Shaping an antibody Fv against a Kocuria cupin

An asparagine in a surface loop of the target, a cupin from Kocuria, lies at the heart of this site, ringed by hydrogen bonds from the starting antibody's CDR-H3. Around it stand arginines, histidines and an acidic tail. All structures and shifts in binding described here come from computation, not measurement.

Target sequence: MRHLNEIALQHLNEARHNGHGRSSERLLHQRVLRQTLVALKEGTVLAEHNAPYAGSLQILHGRIRVTSGEDLVLEAGQLHVLPVERHSVEALEDAVLLLTAVTGIEDAAE

Starting design: VH: QVQLVQSGAEVKKPGASVKVSCKAFGYTFTSYDMHWVRQAPGQGLEWVGWIIPKSGRTNYAQKFQGRVTMTRDTSISTAYMELSRLRSDDTAVYYCAREMIGYDGLNIWGQGTMVTVSS VL: DIQMTQSPSSVSASVGDRVTIACRASESVDDWLNWYQQRPGKAPQLLIYAVDDLASGVPSRFSGSGSGTDFTLTINSLQPEDFATYYCQQSDSGKLTFGGGTKLEIK

Modelled complex:
């Protein structure tokens, strides 16, 4: 068992030092359920990707902007559903987020 | 069944344009993004770009920017890729491929369309 | 633009062997790394997505591992139908980049 606060601090320190401004770790992967911790140095941008079947974004530290047509600003303590469209993330200050995703489920054609 | 069916082989001269079609069956066309990937004879895979069928928004590999146009007609569940100012090194099989939900994996591929550019 | 380097470019192996194929990204792609199998004359097929998740119908002798910049595809107990070319692919950059491919030949 590992503590999220310790993991978050560890990855934020790595993001500050590694020259890329990003450090992440997949914390759990059980069948279709994934949780990934992502630390971002201020100004770092995660490029847009397709959205998972279902997911949420929880902010553990700092502030980020999520863009999928409109901007949404999230800060520590907030939880939001992931946009269904391709979206990008920008760290407005040093930030840590927890991404929860369900993947590997093909949509029913009904 | 989920499948992608592409238009037939094309033979073109340098300087011409080609438009390849890709018709989707068995799934909601606007729920999945569509990619185009090409493969020159004996060579590896090369990503050309993607289109979001719901909005029509596109993203192209830098190499093709200015020469490729991707469109779609949602009323017939069909994606198109047009490549202009063809040259001999554009000779390749062009695939459409649907991405899965999440992680941008391309899990459904069309049969490929051979485009031959020769004098 | 992220470059993907595969090694080896080709390998010959016998049925029953364990084969590993490496893929290296020029910068971290986190877990946005997929693998494809392409049999001669066929379209590619998704084999593994998100580093280590098998696509539907893929036998358990295939596995993926790695993180960040270094990734491995492993085939345990190679079978005759595994004769194919294997490609890695990143999508972390919002654009896709494929590795150069590894051709697997069965002795």

Binder residues carry the prefix H: for the heavy chain or L: for the light chain, and residues without a prefix belong to the target. Numbering is sequential along each chain.

The first variant combines L:S28E in CDR-L1 with L:D52Q in CDR-L2. L:Ser28 hydrogen-bonds to Arg22 through its backbone, and L:Asp52 forms a salt bridge with Arg26. Predicted affinity falls. The glutamate keeps the backbone bond and rests against His20, but the glutamine only grazes His29, leaving Arg26 to L:Asp31. Losing the original charge pair may be the cost, though the two substitutions cannot be judged separately.

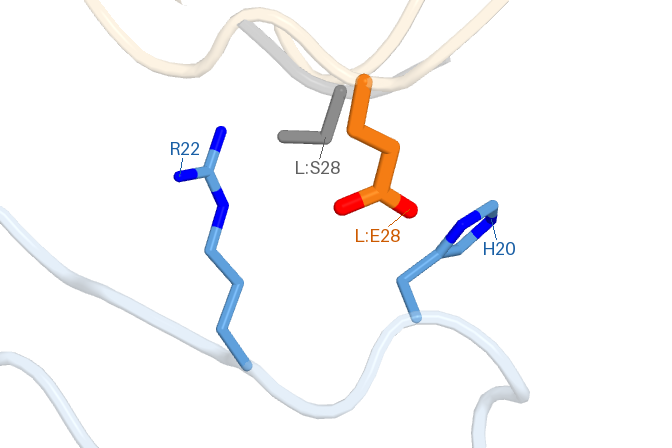
L:S28E beside His20 and Arg22, with the old side chain gray, the new one orange and target residues blue. In every panel, a dashed line is a polar contact in that particular model; the discussion ignores those that don't recur across predictions.

In CDR-H2, H:R57N replaces an arginine that pairs with Glu48. This is predicted to weaken binding greatly. The asparagine cannot be placed with confidence; being short and neutral, it probably cannot stand in for the salt bridge.

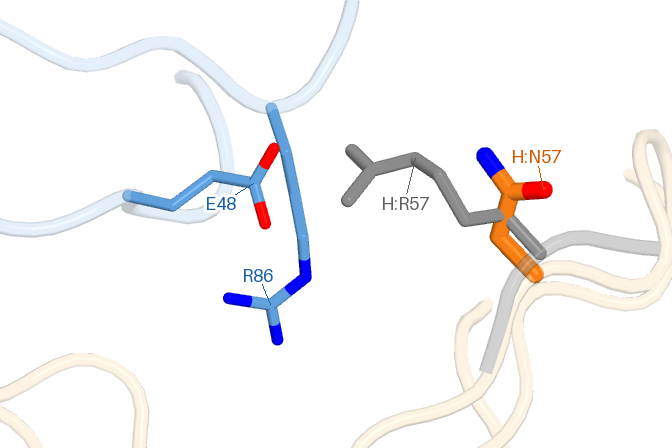
H:R57N with Glu48 and Arg86.

L:W32N exchanges the CDR-L1 tryptophan lying against His49 for a small polar residue. The variant comes out behind the starting design in the prediction. Asparagine scarcely reaches His49, and the backbone of L:Ser91 loses its bond to that histidine, although L:Glu27 now meets His20. The broad indole ring seems to help seat His49.

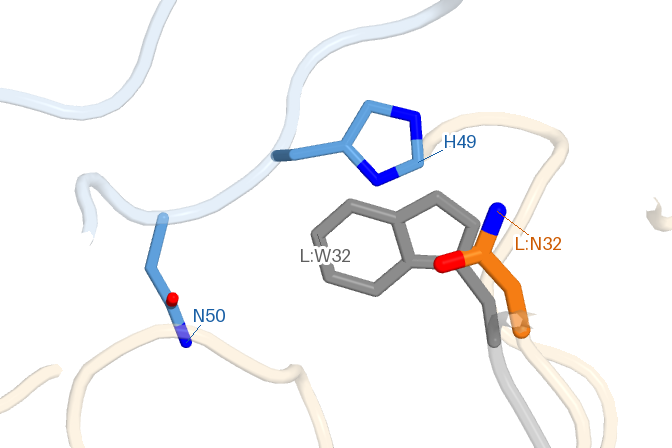
L:W32N with His49 and Asn50.

H:D104S alters a CDR-H3 aspartate that hydrogen-bonds to Asn50 and forms a salt bridge with Arg86. Predicted affinity rises, making this the best design so far. Serine still bonds to the Asn50 side chain but gives up its backbone and the salt bridge. L:Asp92 gains a bond to His49, while some contacts with Glu48, Asn50 and Arg22 lapse elsewhere. These changes do not readily explain the gain. Perhaps, with H:Asp33 and H:Glu99 already paired to Arg86, a neutral hydroxyl is easier to bury than another carboxylate.

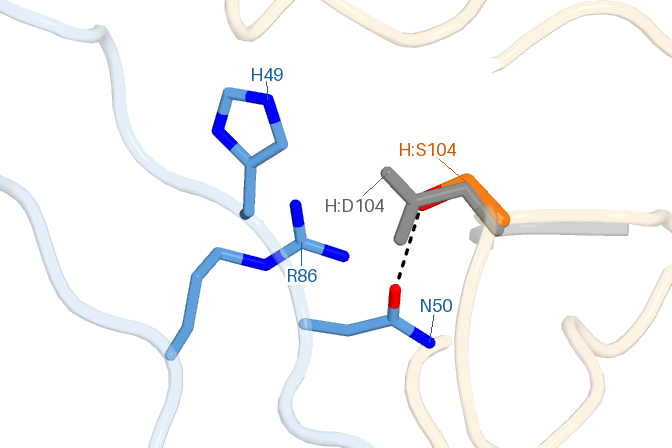
H:D104S among His49, Asn50 and Arg86.

With H:Ser104 carried forward, L:W32Y puts a smaller aromatic ring in place of the tryptophan against His49. By the model, this variant is less likely to bind. Tyrosine keeps the His49 contact, but H:Ser104 lets go of Asn50 as H:Gly102 regains a bond to it. The different ring may shift how this target loop sits.

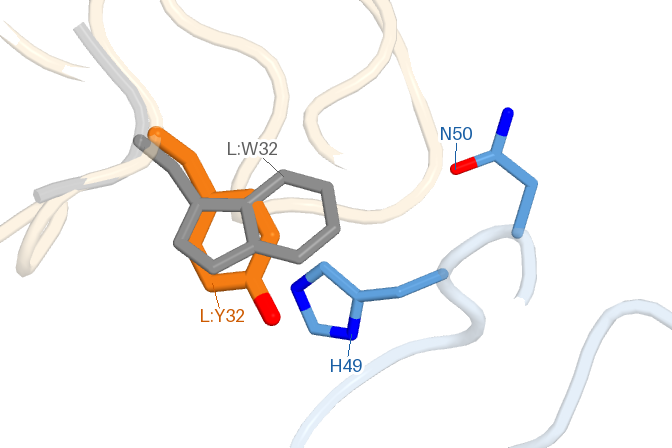
L:W32Y with His49 and Asn50.

H:G26L adds a side chain in CDR-H1, where glycine only brushes Ala109 and Glu110. Predicted affinity is about unchanged, and glycine stays. The leucine finds no lasting contact, which suggests that it lies outside the interface.

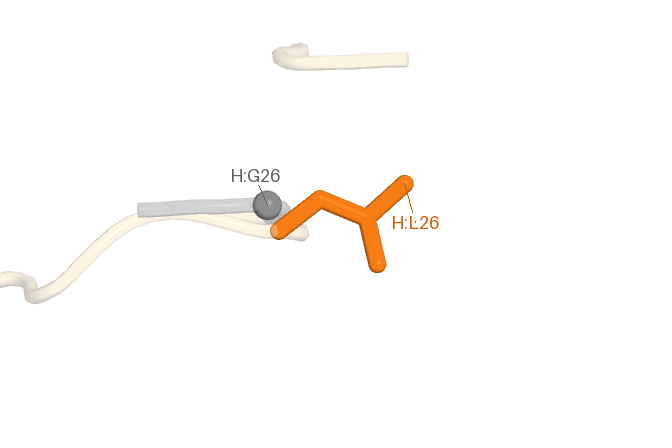
Close-up of H:G26L.

The next variant joins H:S31K in CDR-H1 to L:D92F in CDR-L3. H:Ser31 has no stable partner, whereas L:Asp92 forms a salt bridge with Arg22 and hydrogen-bonds to His49. Together the substitutions are predicted to stabilize the complex, and both are kept. The lysine pairs with Asp107, and the phenylalanine lies against Arg22 and His49 while retaining the backbone bond to the latter. Arg22 also gains a salt bridge with L:Glu27 and a bond to the L:Ser28 backbone. The benefit could come from the new charge pairs, the aromatic packing or both.

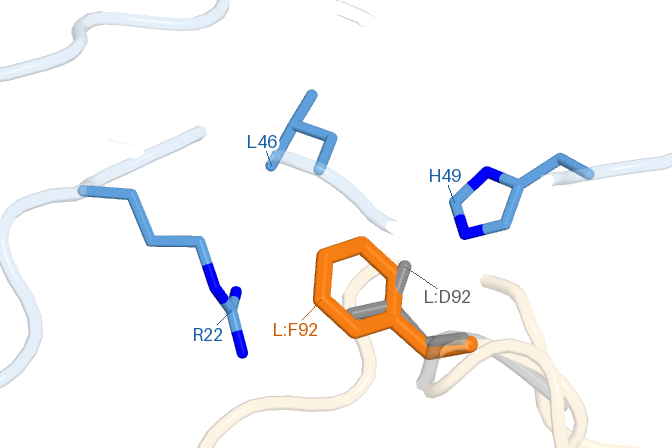
L:D92F among Arg22, Leu46 and His49.

H:W50Y and H:R98E together change a CDR-H2 tryptophan resting on Arg86 and a CDR-H3 arginine paired with Glu106. Predicted affinity falls below that of the best design so far. Tyrosine still covers Arg86 and adds a hydrogen bond to Glu48, but the glutamate has no lasting partner, and neighbouring CDR-H3 contacts with Asn50 and Pro52 disappear. Reversing a charge near the acidic tail is a plausible cause, though it is not tested alone.

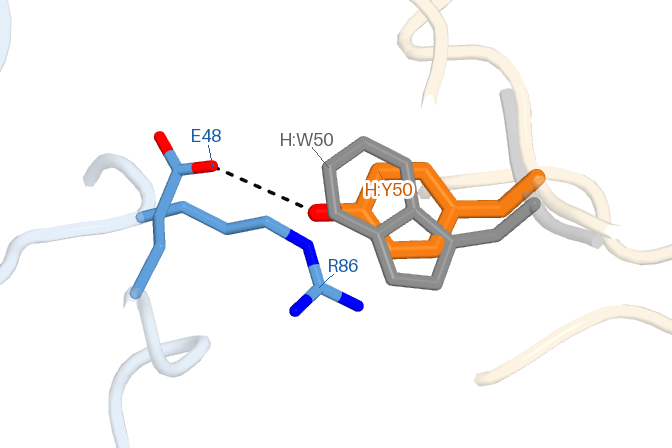
H:W50Y with Glu48 and Arg86.

L:W32Y now returns in a design where L:Phe92 shares His49 with the tryptophan. It is predicted to weaken binding. Tyrosine again contacts His49, but L:Phe92 no longer packs there, and H:Ser104 loses a bond to Asn50. Every replacement tried for this tryptophan disturbs nearby contacts, suggesting that its size and shape support the surrounding arrangement.

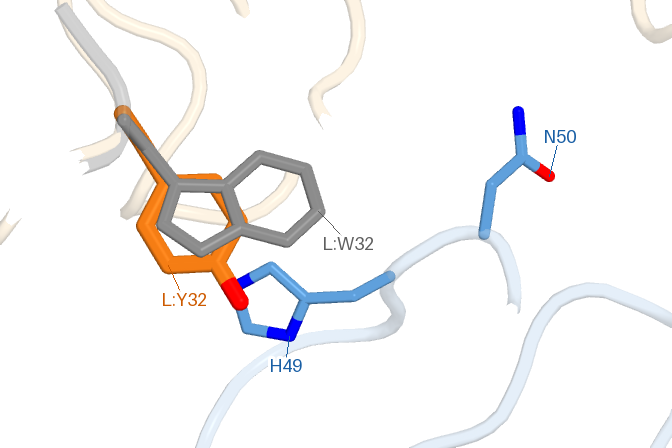
L:W32Y beside His49 and Asn50.

H:M100L changes a CDR-H3 methionine whose backbone bonds to Asn50. The prediction puts this variant behind. Leucine preserves that bond and touches Glu106, and H:Thr28 gains a bond to Glu110. However, H:Asn107 releases Glu106 and the framework residue L:Tyr49 leaves Gly104. A branched side chain may fit here less easily than flexible methionine.

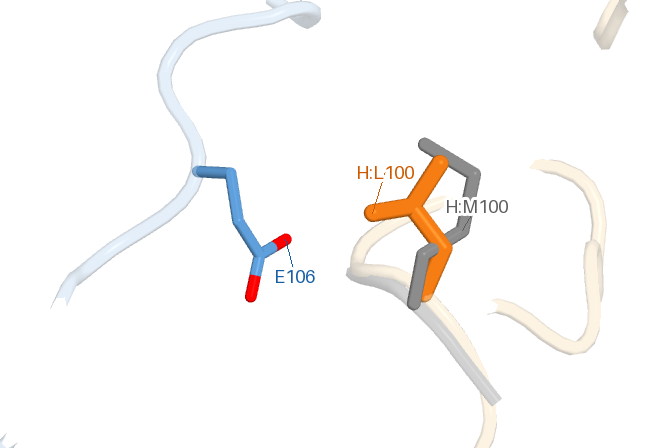
H:M100L with Glu106.

One position along, H:I101K replaces an isoleucine that lies against Pro52, Tyr53 and Glu106 and bonds to Glu106 through its backbone. The substitution is predicted to strengthen binding and joins the best design so far. Lysine keeps the Pro52 and Tyr53 contacts but loses those with Glu106, and L:Glu27 parts from His20 and Arg22. No new contact accounts for the gain. Possibly the lysine's hydrocarbon stem supplies the packing while its charge suits the nearby acidic tail.

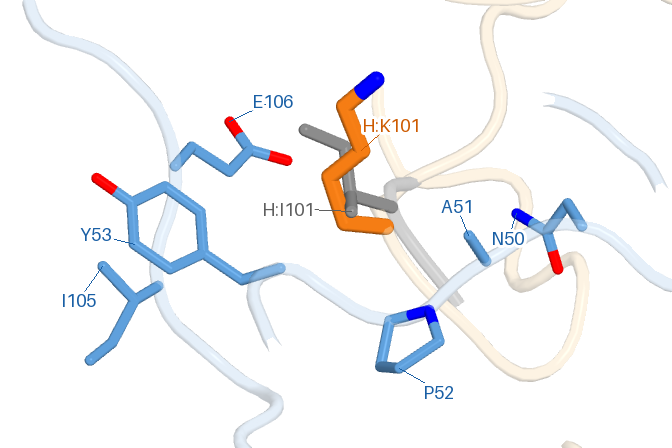
H:I101K with Pro52, Tyr53, Glu106 and their neighbours.

H:G26W places a large ring at the glycine that skims Ala109 and Glu110. The variant comes out about level in the prediction and is not kept. Tryptophan rests on Glu110, and their backbones form a hydrogen bond. As with leucine, extra bulk seems to earn little here, perhaps because the end of the target chain is mobile.

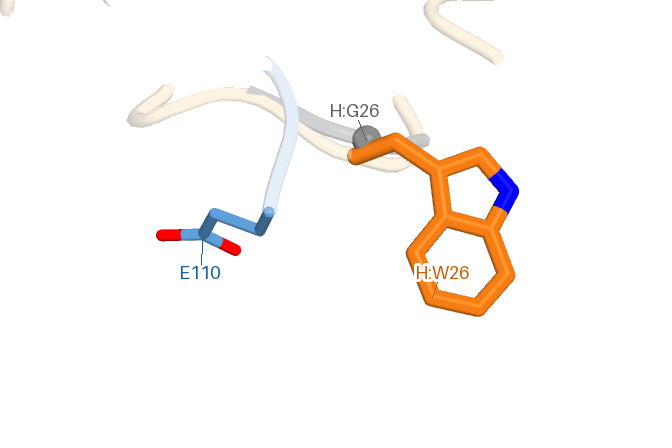
H:G26W with Glu110.

In CDR-L1, L:D31W replaces an aspartate in glancing contact with Arg26 and Thr36. Predicted affinity hardly moves, so the aspartate remains. Tryptophan spreads across Ser24, Glu25, Arg26 and Thr36, while H:Tyr32 loses its bond to the Asp107 backbone. Covering such a polar surface may cost as much in displaced water as it returns in packing.

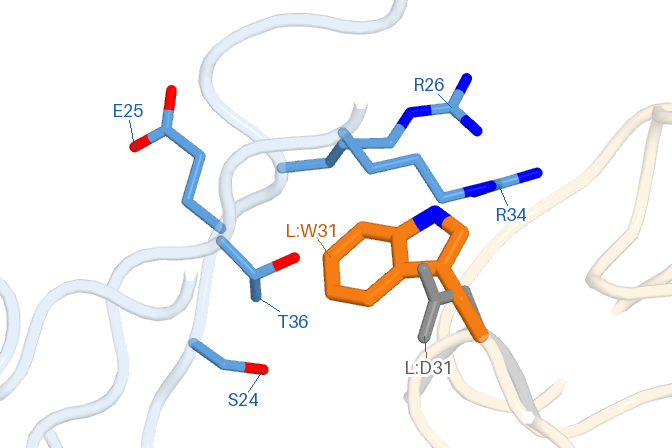
L:D31W with Ser24, Glu25, Arg26, Arg34 and Thr36.

H:R98L and H:Y103L both fall in CDR-H3. The arginine pairs with Glu106; the tyrosine lies against Arg34 and Thr103, hydrogen-bonds to Arg34 and reaches Asn50 through its backbone. The pair is predicted to destabilize the complex severely. H:Leu98 makes no lasting contact, H:Leu103 touches Glu106 instead of the tyrosine's partners, and H:Glu99, H:Met100 and H:Ser104 all lose bonds to Asn50. The loop's hold on the asparagine appears to unravel, although neither substitution can be blamed alone.

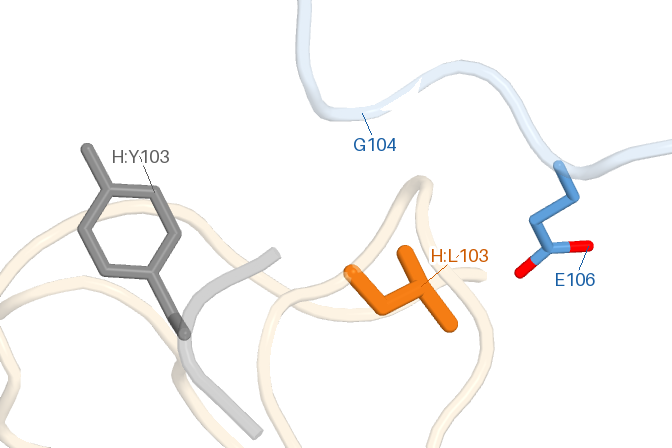
H:Y103L with Gly104 and Glu106, the old binder laid onto the new pose.

L:D31N removes the charge from the aspartate at the fringe of Arg26 and Thr36. Predicted binding stays much the same, and the substitution is not adopted. Asparagine leans on Arg26, L:Glu27 recovers His20 and Arg22, and Glu106 trades a bond with H:Asn107 for one with the H:Lys101 backbone. Taken with the tryptophan result, this suggests a tolerant position.

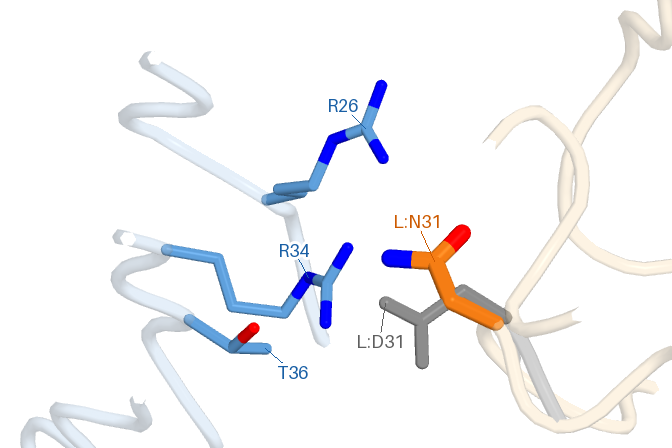
L:D31N with Arg26, Arg34 and Thr36.

The best design overall carries H:S31K, H:I101K, H:D104S and L:D92F. It comes out far ahead of the start in the prediction, and its interface is modelled with confidence.

Final design: VH: QVQLVQSGAEVKKPGASVKVSCKAFGYTFTKYDMHWVRQAPGQGLEWVGWIIPKSGRTNYAQKFQGRVTMTRDTSISTAYMELSRLRSDDTAVYYCAREMKGYSGLNIWGQGTMVTVSS VL: DIQMTQSPSSVSASVGDRVTIACRASESVDDWLNWYQQRPGKAPQLLIYAVDDLASGVPSRFSGSGSGTDFTLTINSLQPEDFATYYCQQSFSGKLTFGGGTKLEIK

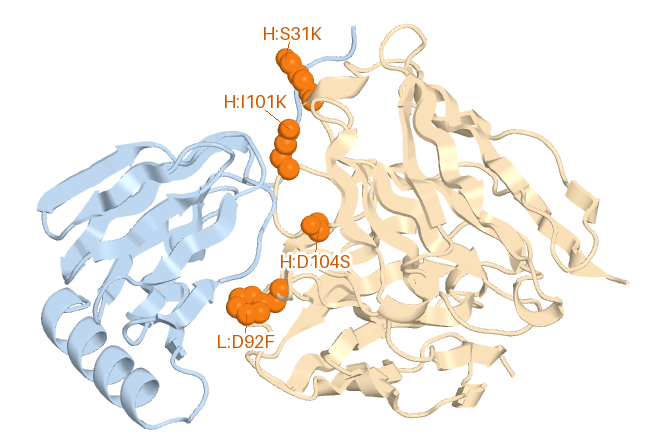
The whole final complex, with the target pale blue, the binder pale orange and side chains that differ from the start as orange spheres.

The predictions favor a binder whose CDR-H3 surrounds Asn50 with hydrogen bonds, using H:Glu99, the backbones of H:Met100 and H:Tyr103, and a small, neutral H:Ser104. Next to this, His49 is best served by aromatic packing, with L:Trp32 preferred to tyrosine or asparagine. L:Phe92 joins it there, though its benefit is seen only together with H:Lys31.

Around that core, the favored design matches charges. H:Arg57 faces Glu48, H:Arg98 and H:Lys31 meet Glu106 and Asp107, and H:Lys101 lies along Pro52 and Tyr53. Acidic H:Asp33 and H:Glu99 hold Arg86, while L:Asp30, L:Asp52 and L:Asp53 answer Arg22, Arg26 and Arg34. Added bulk at H:Gly26 or L:Asp31 brings no clear predicted gain. The predictions argue against shrinking L:Trp32, putting leucine at H:Met100, giving up the salt bridge to Glu48, or combining substitutions that strip away H:Arg98 and loosen the hold on Asn50.